The target was a DUF7674 domain-containing protein from Nocardioides.

Target sequence: MSDEYQAFIDAVLEAAPEVGDALRAQGEDTAPDLEIPVLWLGLVGRAVATCLPRMSPDVASRVFGTVEHHLAHGSESMSTAVATGFLESVAGAVSADRLAPDLLAGVLGPESRAYIDAWDQFTLGRSSLEGS

Starting nanobody sequence: QVQLQESGGGLVQAGDSLRLSCTTSGSTSNIAIYGWFRQAPGEEREFGASIGYLGLTRYADSVKGRFTISRDNAKNTVYLQMNSLKAEDTAVYYCAALSVGRGLTVSIRTYWGQGTQVTVSS

Co-folded model of the target and the binder:
């Protein structure tokens, strides 16, 4: 598997070791699943969504800055896996009422927000991240 | 480049079930999300259900609990199982596919099928 997936998870775990604990609690380990990277990034996104309500602002900024960087500047396969794996998982947590919309909205970079907004427009016809 | 073909529509009675299929072909490597939308006569097309690459689903409130979306990646097919059908479910049902593109920003392209008629009589 490319160095990109390992660089991503190393940066996330350095900023937020609790994400590693959340992955293990889900029955996963912290090594990337080299056969199905999109699934792996989805599982990481789920773990991050679980941790996010208790992350300090500095930690959340570093995690979501890493997400933004790989979405915007990664290879095509990496940016696709971030969007359709990681971002779909955190947006799914909001839609399932497992994560507050304003909490997620407060940490997303501009490309990450643009993806979720496009997905929300495609399905809801409105932003899931703006208050009612 | 992506082609979607719906099938499985028809005339049923209120309370019945019906299963729609959507077969995809063409360049599907960038398709992350599939959805089912519907359009009743004189109304705008409305969202029904969607399913992401990982199987995460989203449903409109009007169909939640009655409709189930699923996908079979090996067959390039998306299904909509519709249970407890009501007269207000009468519509043309469209399969949709979402492609993720790259440019200055992340972009979304939507592909639509031709639609299949579902008619629920009371």
């Amino acid at each position: 598997m490319s160095d990109e997936y390992q660089a991503f998870i190393d940066a996330v775990l350095e900023a937020a070791p609790e994400v590693g604990d959340a992955l293990r609690a889900q029955g996963e380990d912290t090594a990337p699943d080299l056969e199905i990277p999109v699934l792996w990034l989805g599982l990481v996104g789920r773990a991050v969504a679980t941790c996010l309500p208790r992350m300090s602002p500095d930690v959340a900024s570093r995690v979501f800055g890493t997400v933004e960087h790989h979405l915007a500047h990664g290879s095509e396969s990496m940016s696709t896996a971030v969007a359709t794996g990681f971002l779909e998982s955190v947006a799914g947590a909001v839609s399932a009422d497992r994560l507050a919309p304003d909490l997620l909205a407060g940490v997303l970079g501009p490309e990450s927000r643009a993806y979720i907004d496009a997905w929300d427009q495609f399905t809801l016809g409105r932003s899931s991240l703006e208050g009612s | 480049q992506v082609q979607l073909q719906e099938s499985g529509g028809g005339l049923v009675q209120a309370g019945d079930s019906l299963r729609l299929s959507c077969t995809t072909s063409g360049s599907t490597s960038n398709i992350a999300i599939y959805g089912w939308f519907r359009q009743a006569p004189g109304e705008e097309r409305e969202f029904g259900a969607s399913i992401g690459y990982l199987g995460l689903t989203r449903y409109a409130d009007s169909v939640k609990g009655r409709f189930t979306i699923s996908r079979d990646n090996a067959k390039n097919t998306v299904y909509l199982q519709m249970n407890s059908l009501k007269a207000e479910d009468t519509a043309v049902y469209y399969c949709a596919a979402l492609s993720v593109g790259r440019g200055l920003t992340v972009s979304i392209r939507t592909y639509w099928g031709q639609g299949t008629q579902v008619t629920v009589s009371s």

All structures and binding outcomes here were computed predictions, and none was measured in an experiment.

In round 1, with Y53Q/L54I/R102H, binding was expected to increase relative to the starting design. In CDR2, Gln53 traded the tyrosine's contact with target Val38 for Thr84 and a backbone hydrogen bond to Glu88. Ile54 kept the leucine's contacts with target Val38, Leu39 and Gly42 and added Glu88 and Ser89, suggesting a better fit for its branched shape. In CDR3, His102 lay against target Ser75 and Glu76 instead of Ser79. All three mutations were carried forward.

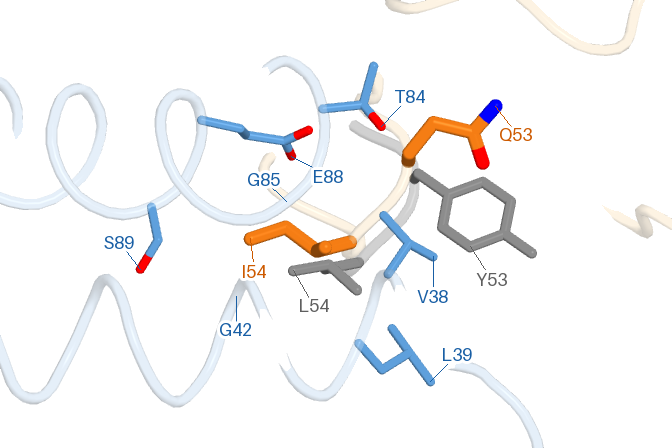
L54I and Y53Q, with old side chains gray, new ones orange, and target residues including Val38, Thr84 and Glu88 blue. Each close-up shows one of several predicted models, with close polar atoms joined by dashes; the discussion ignores those that don't recur across predictions.

In round 2, R58Y/L98F/G103P was set against the best design so far, and its predicted binding was inferior. Binder Arg58 had formed a salt bridge with target Asp120 and hydrogen bonds to Ser95 and Thr123, whereas tyrosine only rested against target Trp119. That loss probably outweighed the wider reach of binder Phe98 across target Tyr115, Ala118, Trp119 and Phe122.

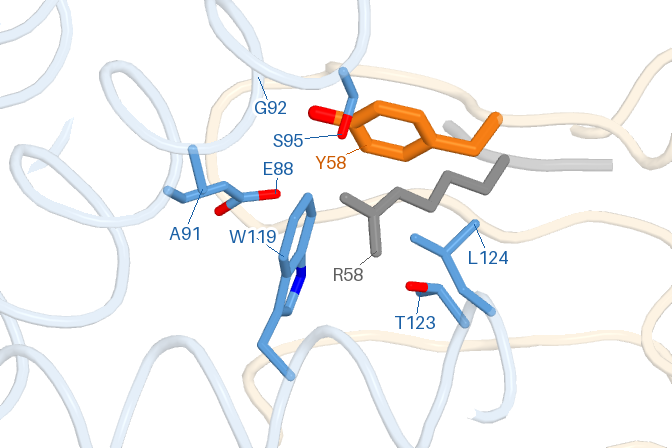
R58Y beside target Ser95, Trp119 and Thr123.

Carrying I33T/I54L in round 3, the binder formed a far weaker modelled interaction than the best design so far. Thr33 in CDR1 gained a hydrogen bond to target Glu88 but offered less nonpolar surface to Trp119 and Phe122. Binder Leu54 lost contact with target Gly42, Glu88 and Ser89, and neighbouring CDR2 backbone bonds to Glu88 disappeared.

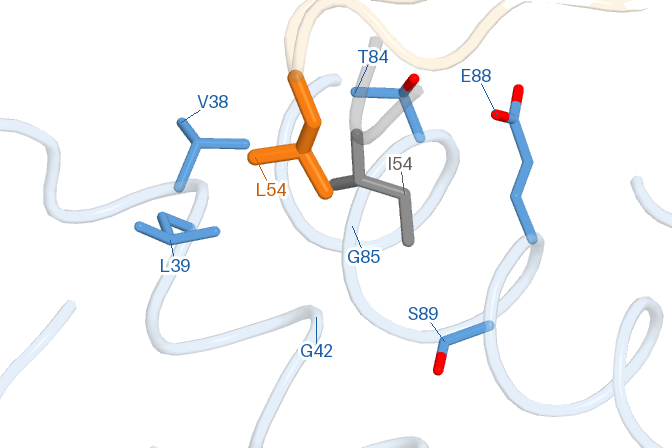
I54L beside target Val38, Leu39 and Glu88.

In round 4, I33L/V100I yielded a binder predicted to be tighter than the best design so far. Binder Leu33 retained the contacts with target Trp119 and Phe122, while Ile100 in CDR3 reached beyond target Tyr115 to Ala118 and Trp119. Fuller coverage of this aromatic patch may have helped, though neither mutation was tested alone. Both were kept.

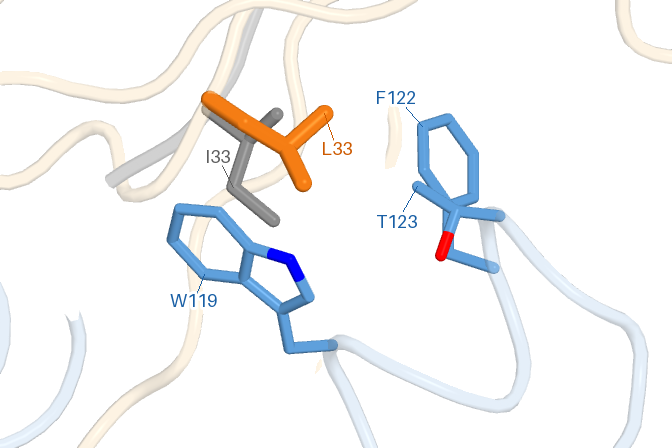
I33L beside target Trp119, Phe122 and Thr123.

For Q53L/H102L/L104K in round 5, the interface was predicted to bind far worse. Binder Leu53 preserved the glutamine's contacts, and position 104 stayed at the fringe. Leu102, however, lost the histidine's hydrogen bond to target Ser79 and its packing against Thr80 and Ala83, which may have contributed.

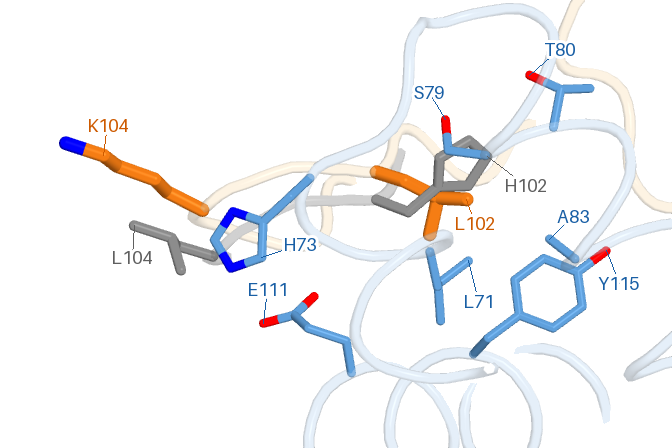
H102L and L104K with target Leu71, Ser79 and Glu111.

With G52A/R58K/I100V in round 6, binding was expected to decrease sharply, and the binder shifted on the target. Lys58 kept the positive charge but only touched target Thr123, suggesting that charge could not replace arginine's forked hydrogen-bonding group. Binder Val100 lost target Ala118 and Trp119, and Ala52 made no lasting contact.

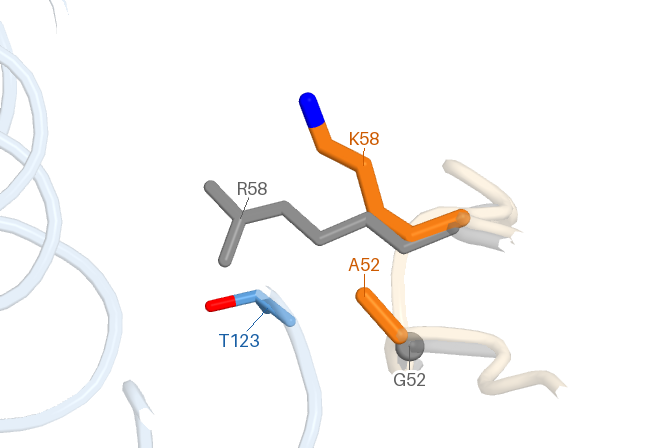
R58K and G52A with target Thr123, the old binder overlaid on the new pose.

Set against the best design so far, I31T/R58L in round 7 was far inferior in predicted binding. Binder position 31 only grazed target Thr84 before and after. Leu58 lay against target Trp119 and Thr123 but could form none of the arginine's polar bonds, the likelier source of the loss.

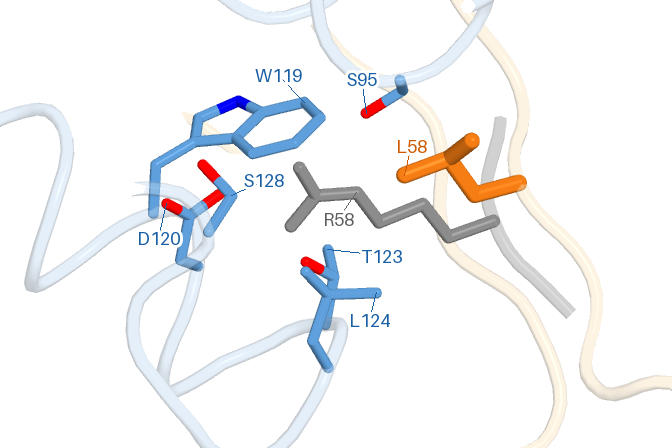
R58L beside target Ser95, Asp120 and Thr123.

Carrying S29T/G52L in round 8, the binder formed a much weaker predicted interaction. It adopted a different pose, with Leu52 against target Val38 and Thr84 and binder Thr29 lacking a steady partner. The earlier arrangement may have had little room for a side chain in place of binder Gly52, consistent with the shift when alanine was present.

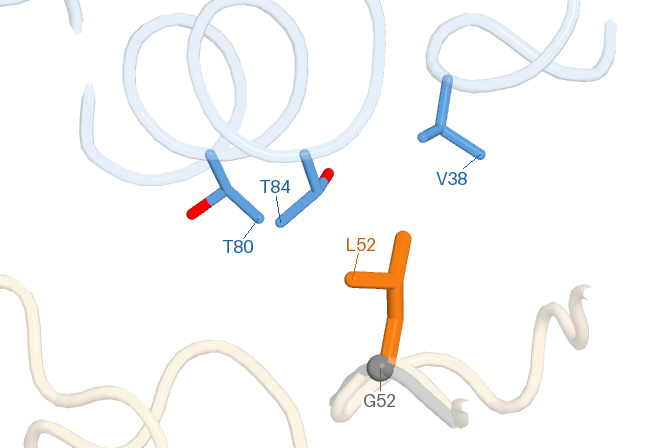
G52L with target Val38, Thr80 and Thr84, the old binder overlaid on the new pose.

In round 9, Q53F/I54L/L56F yielded a far looser binder in the prediction. All three positions lost their backbone hydrogen bonds to target Glu88, and binder Phe56 gave up the leucine's contacts with target Gly92 and Trp119. The bulky rings may have kept CDR2 from seating closely.

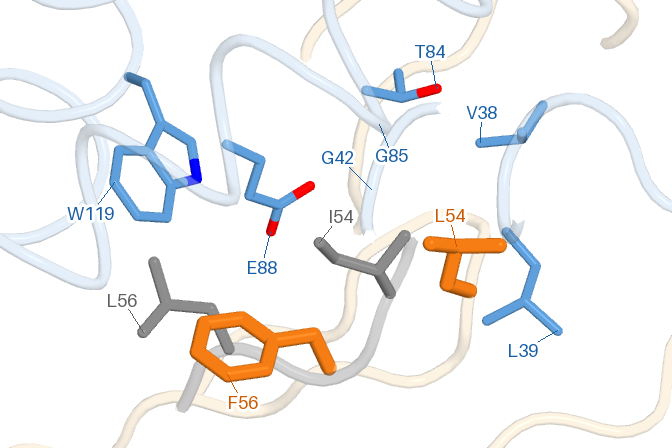
I54L and L56F with target Val38, Glu88 and Trp119.

For R58A/H102Y in round 10, the modelled interface bound far worse. Binder Ala58 was apparently too short to reach any of the arginine's partners. Tyr102 kept most of the histidine's packing but lost target Tyr115 and the hydrogen bond to Ser79.

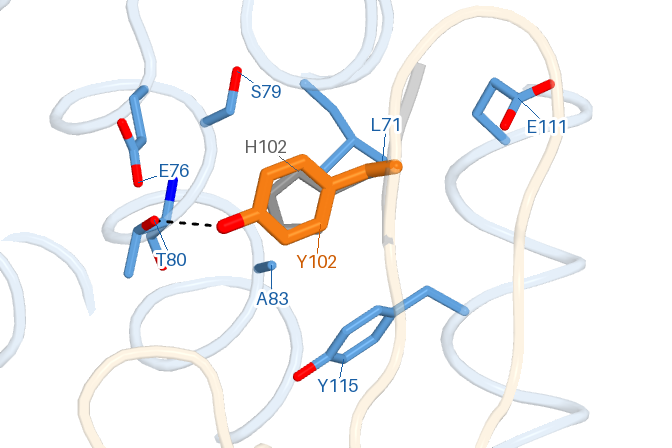
H102Y beside target Leu71, Ser79 and Tyr115.

With R58Q/L98Y/H102Q in round 11, binding was expected to fall steeply. The mutations replaced the binder's partners for target Asp120, Phe122 and Ser79, respectively. The variant could not be placed reliably, so no new contacts were available to explain the result.

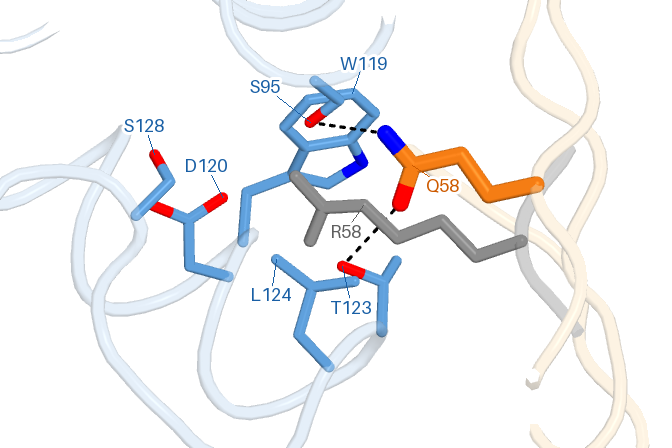
R58Q with target Ser95, Asp120 and Thr123.

In round 12, I54Y/L98I/T105K was compared with the best design so far, and its computed binding was far inferior. Binder Ile54 had sat against target Val38 and Glu88, and binder Leu98 against target Phe122, while Thr105 was at the binder's fringe. The new pose was too uncertain to show what had changed.

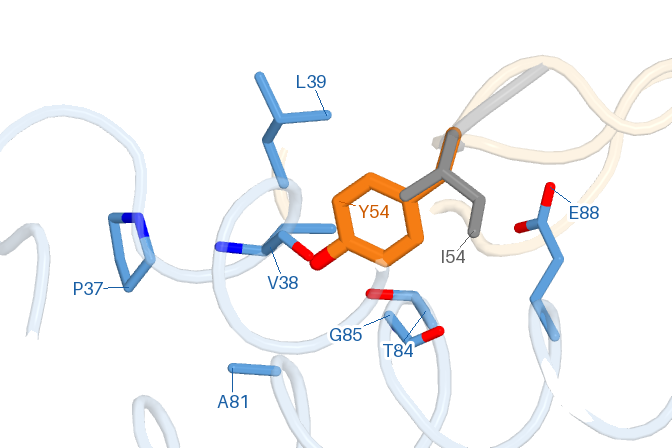
I54Y overlaid on the earlier design's pose, with target Val38, Gly85 and Glu88.

Carrying L33K/S50G in round 13, the binder was predicted to interact far more weakly. Lys33 gained a salt bridge to target Glu88 but lost Phe122, and binder Ile54 lost its backbone bond to that glutamate. Binder position 50 remained marginal. A charge beside the aromatic patch plausibly cost more than the salt bridge returned.

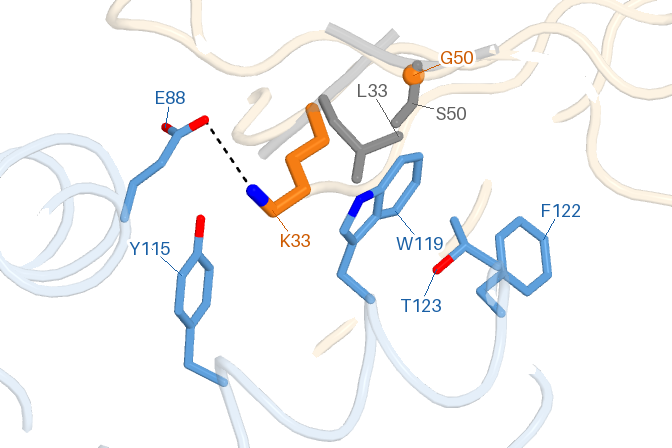
L33K and S50G with target Glu88, Trp119 and Phe122.

In round 14, S29V/H102F yielded a binder predicted to be about equivalent to the best design so far, and it was not adopted. Val29 picked up target Glu76. Binder Phe102 lost the hydrogen bond to target Ser79 but lay against Leu71, Ala83, Glu111 and Tyr115, so that bond appeared dispensable in this combination.

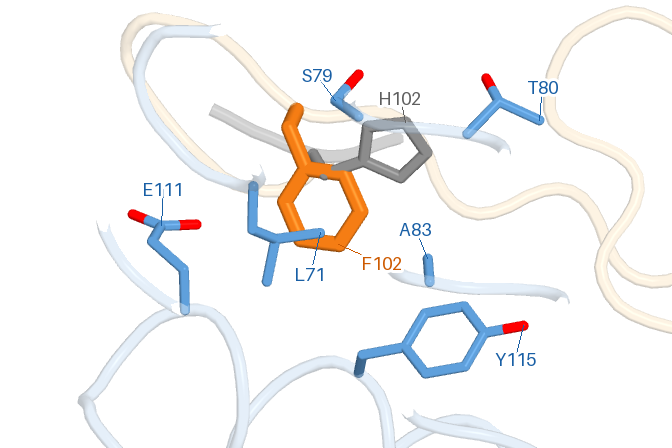
H102F beside target Leu71, Ala83 and Tyr115.

For L33I/Q53Y/I54L in round 15, the interface was computed to bind much worse. These returns to the starting residues kept most of their own contacts, though binder Leu54 lost target Ser89. Elsewhere, binder Ala32, Ile100 and His102 lost target Trp119, Ala118 and Leu71, respectively. Other contacts appeared, leaving the size of the drop poorly explained.

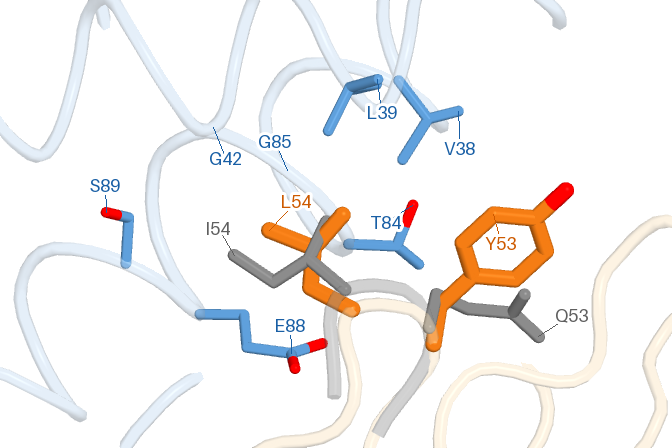
I54L and Q53Y with target Val38, Thr84 and Glu88.

With S29D/A32Q in round 16, binding was expected to decrease greatly. Binder Gln32 touched target Thr84 and Tyr115 but lost the alanine's contact with Trp119, perhaps because it was too long for that spot. Binder Asp29 found no stable partner.

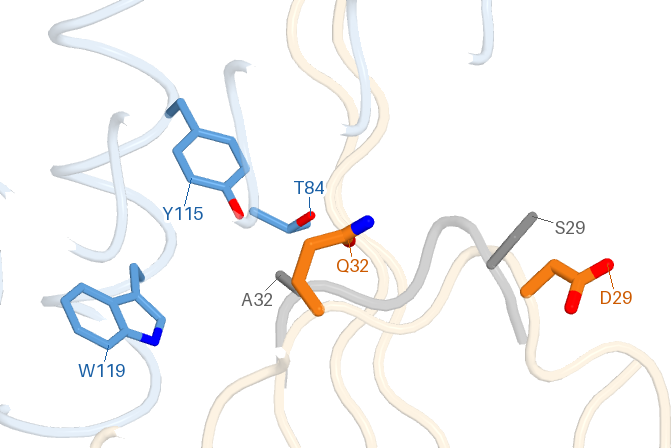
A32Q and S29D with target Thr84, Tyr115 and Trp119.

Set against the best design so far, I54L/I100V in round 17 showed far inferior predicted binding. Binder Leu54 kept the isoleucine's contacts, but neighbouring Gly55 lost its backbone bond to target Glu88. Binder Val100, one carbon smaller, no longer reached target Ala118 or Trp119. Either mutation could have been responsible.

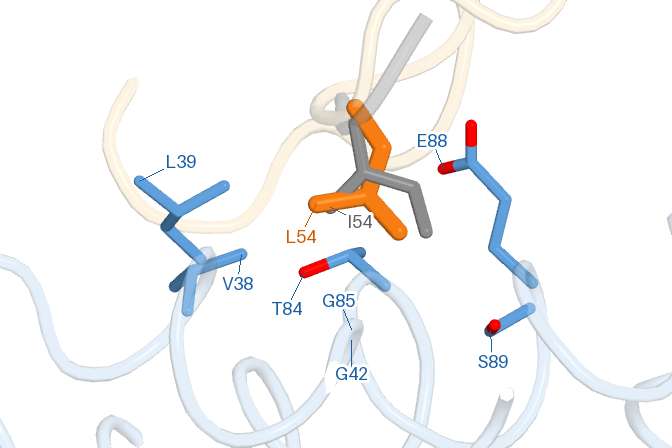
I54L beside target Val38, Gly85 and Glu88.

Carrying V106L/I108F in round 18, the binder formed a stronger predicted interaction than the best design so far. In CDR3, Leu106 exchanged target Ala114 for Leu71 and Glu111, with a backbone hydrogen bond to the latter. Binder Phe108 spread from target Ala118 onto Ala114 and Tyr115. The larger side chains probably covered this helical face more fully, and both were kept.

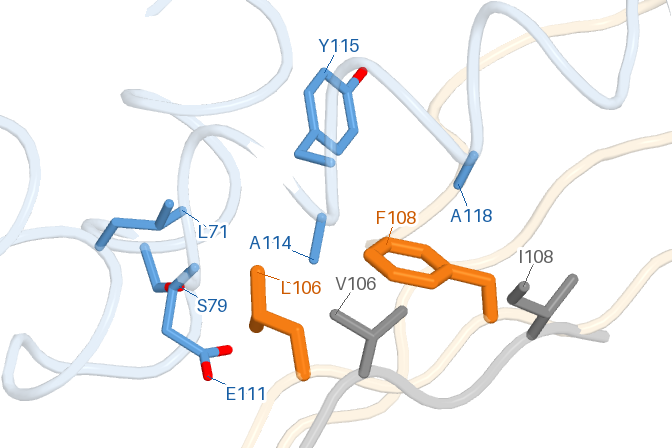
V106L and I108F with target Leu71, Glu111, Ala114 and Tyr115.

The best design overall combined I33L/Y53Q/L54I/V100I/R102H/V106L/I108F and was predicted to bind far better than the start.

Final sequence: QVQLQESGGGLVQAGDSLRLSCTTSGSTSNIALYGWFRQAPGEEREFGASIGQIGLTRYADSVKGRFTISRDNAKNTVYLQMNSLKAEDTAVYYCAALSIGHGLTLSFRTYWGQGTQVTVSS

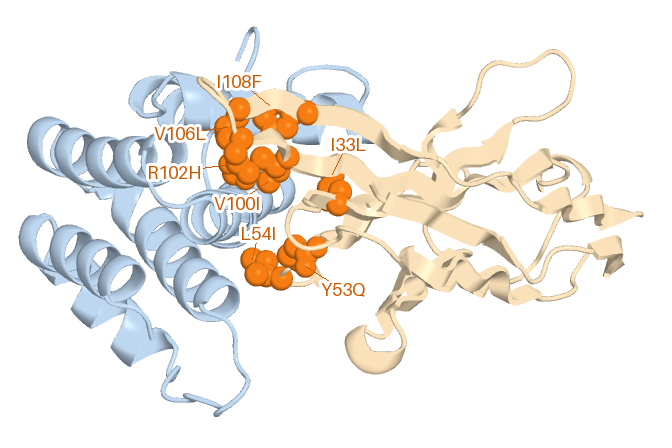
The whole final complex, with the target pale blue, the binder pale orange and side chains that differ from the start as orange spheres.

The predictions favored hydrophobic cover over target Tyr115, Ala118, Trp119 and Phe122, supplied by the binder's small Ala32, aliphatic Leu33, Leu98 and Ile100, and aromatic Phe108, with Leu106 alongside. They also favored a CDR2 backbone hydrogen-bonded to target Glu88, with glutamine at binder position 53, isoleucine at 54 and leucine at 56. Binder Arg58 provided a polar anchor to target Ser95, Asp120 and Thr123, and every variant lacking it fared worse. At binder position 102, histidine suited the surface around target Ser79, and phenylalanine was tolerated alongside S29V.

Because mutations always came in groups, these single-position preferences remained inferences. Within that limit, the predictions argued against replacing the binder's Arg58, enlarging Gly52 or Ala32, putting a polar or charged side chain at 33, returning to leucine at 54 or valine at 100, and crowding CDR2 with aromatic rings.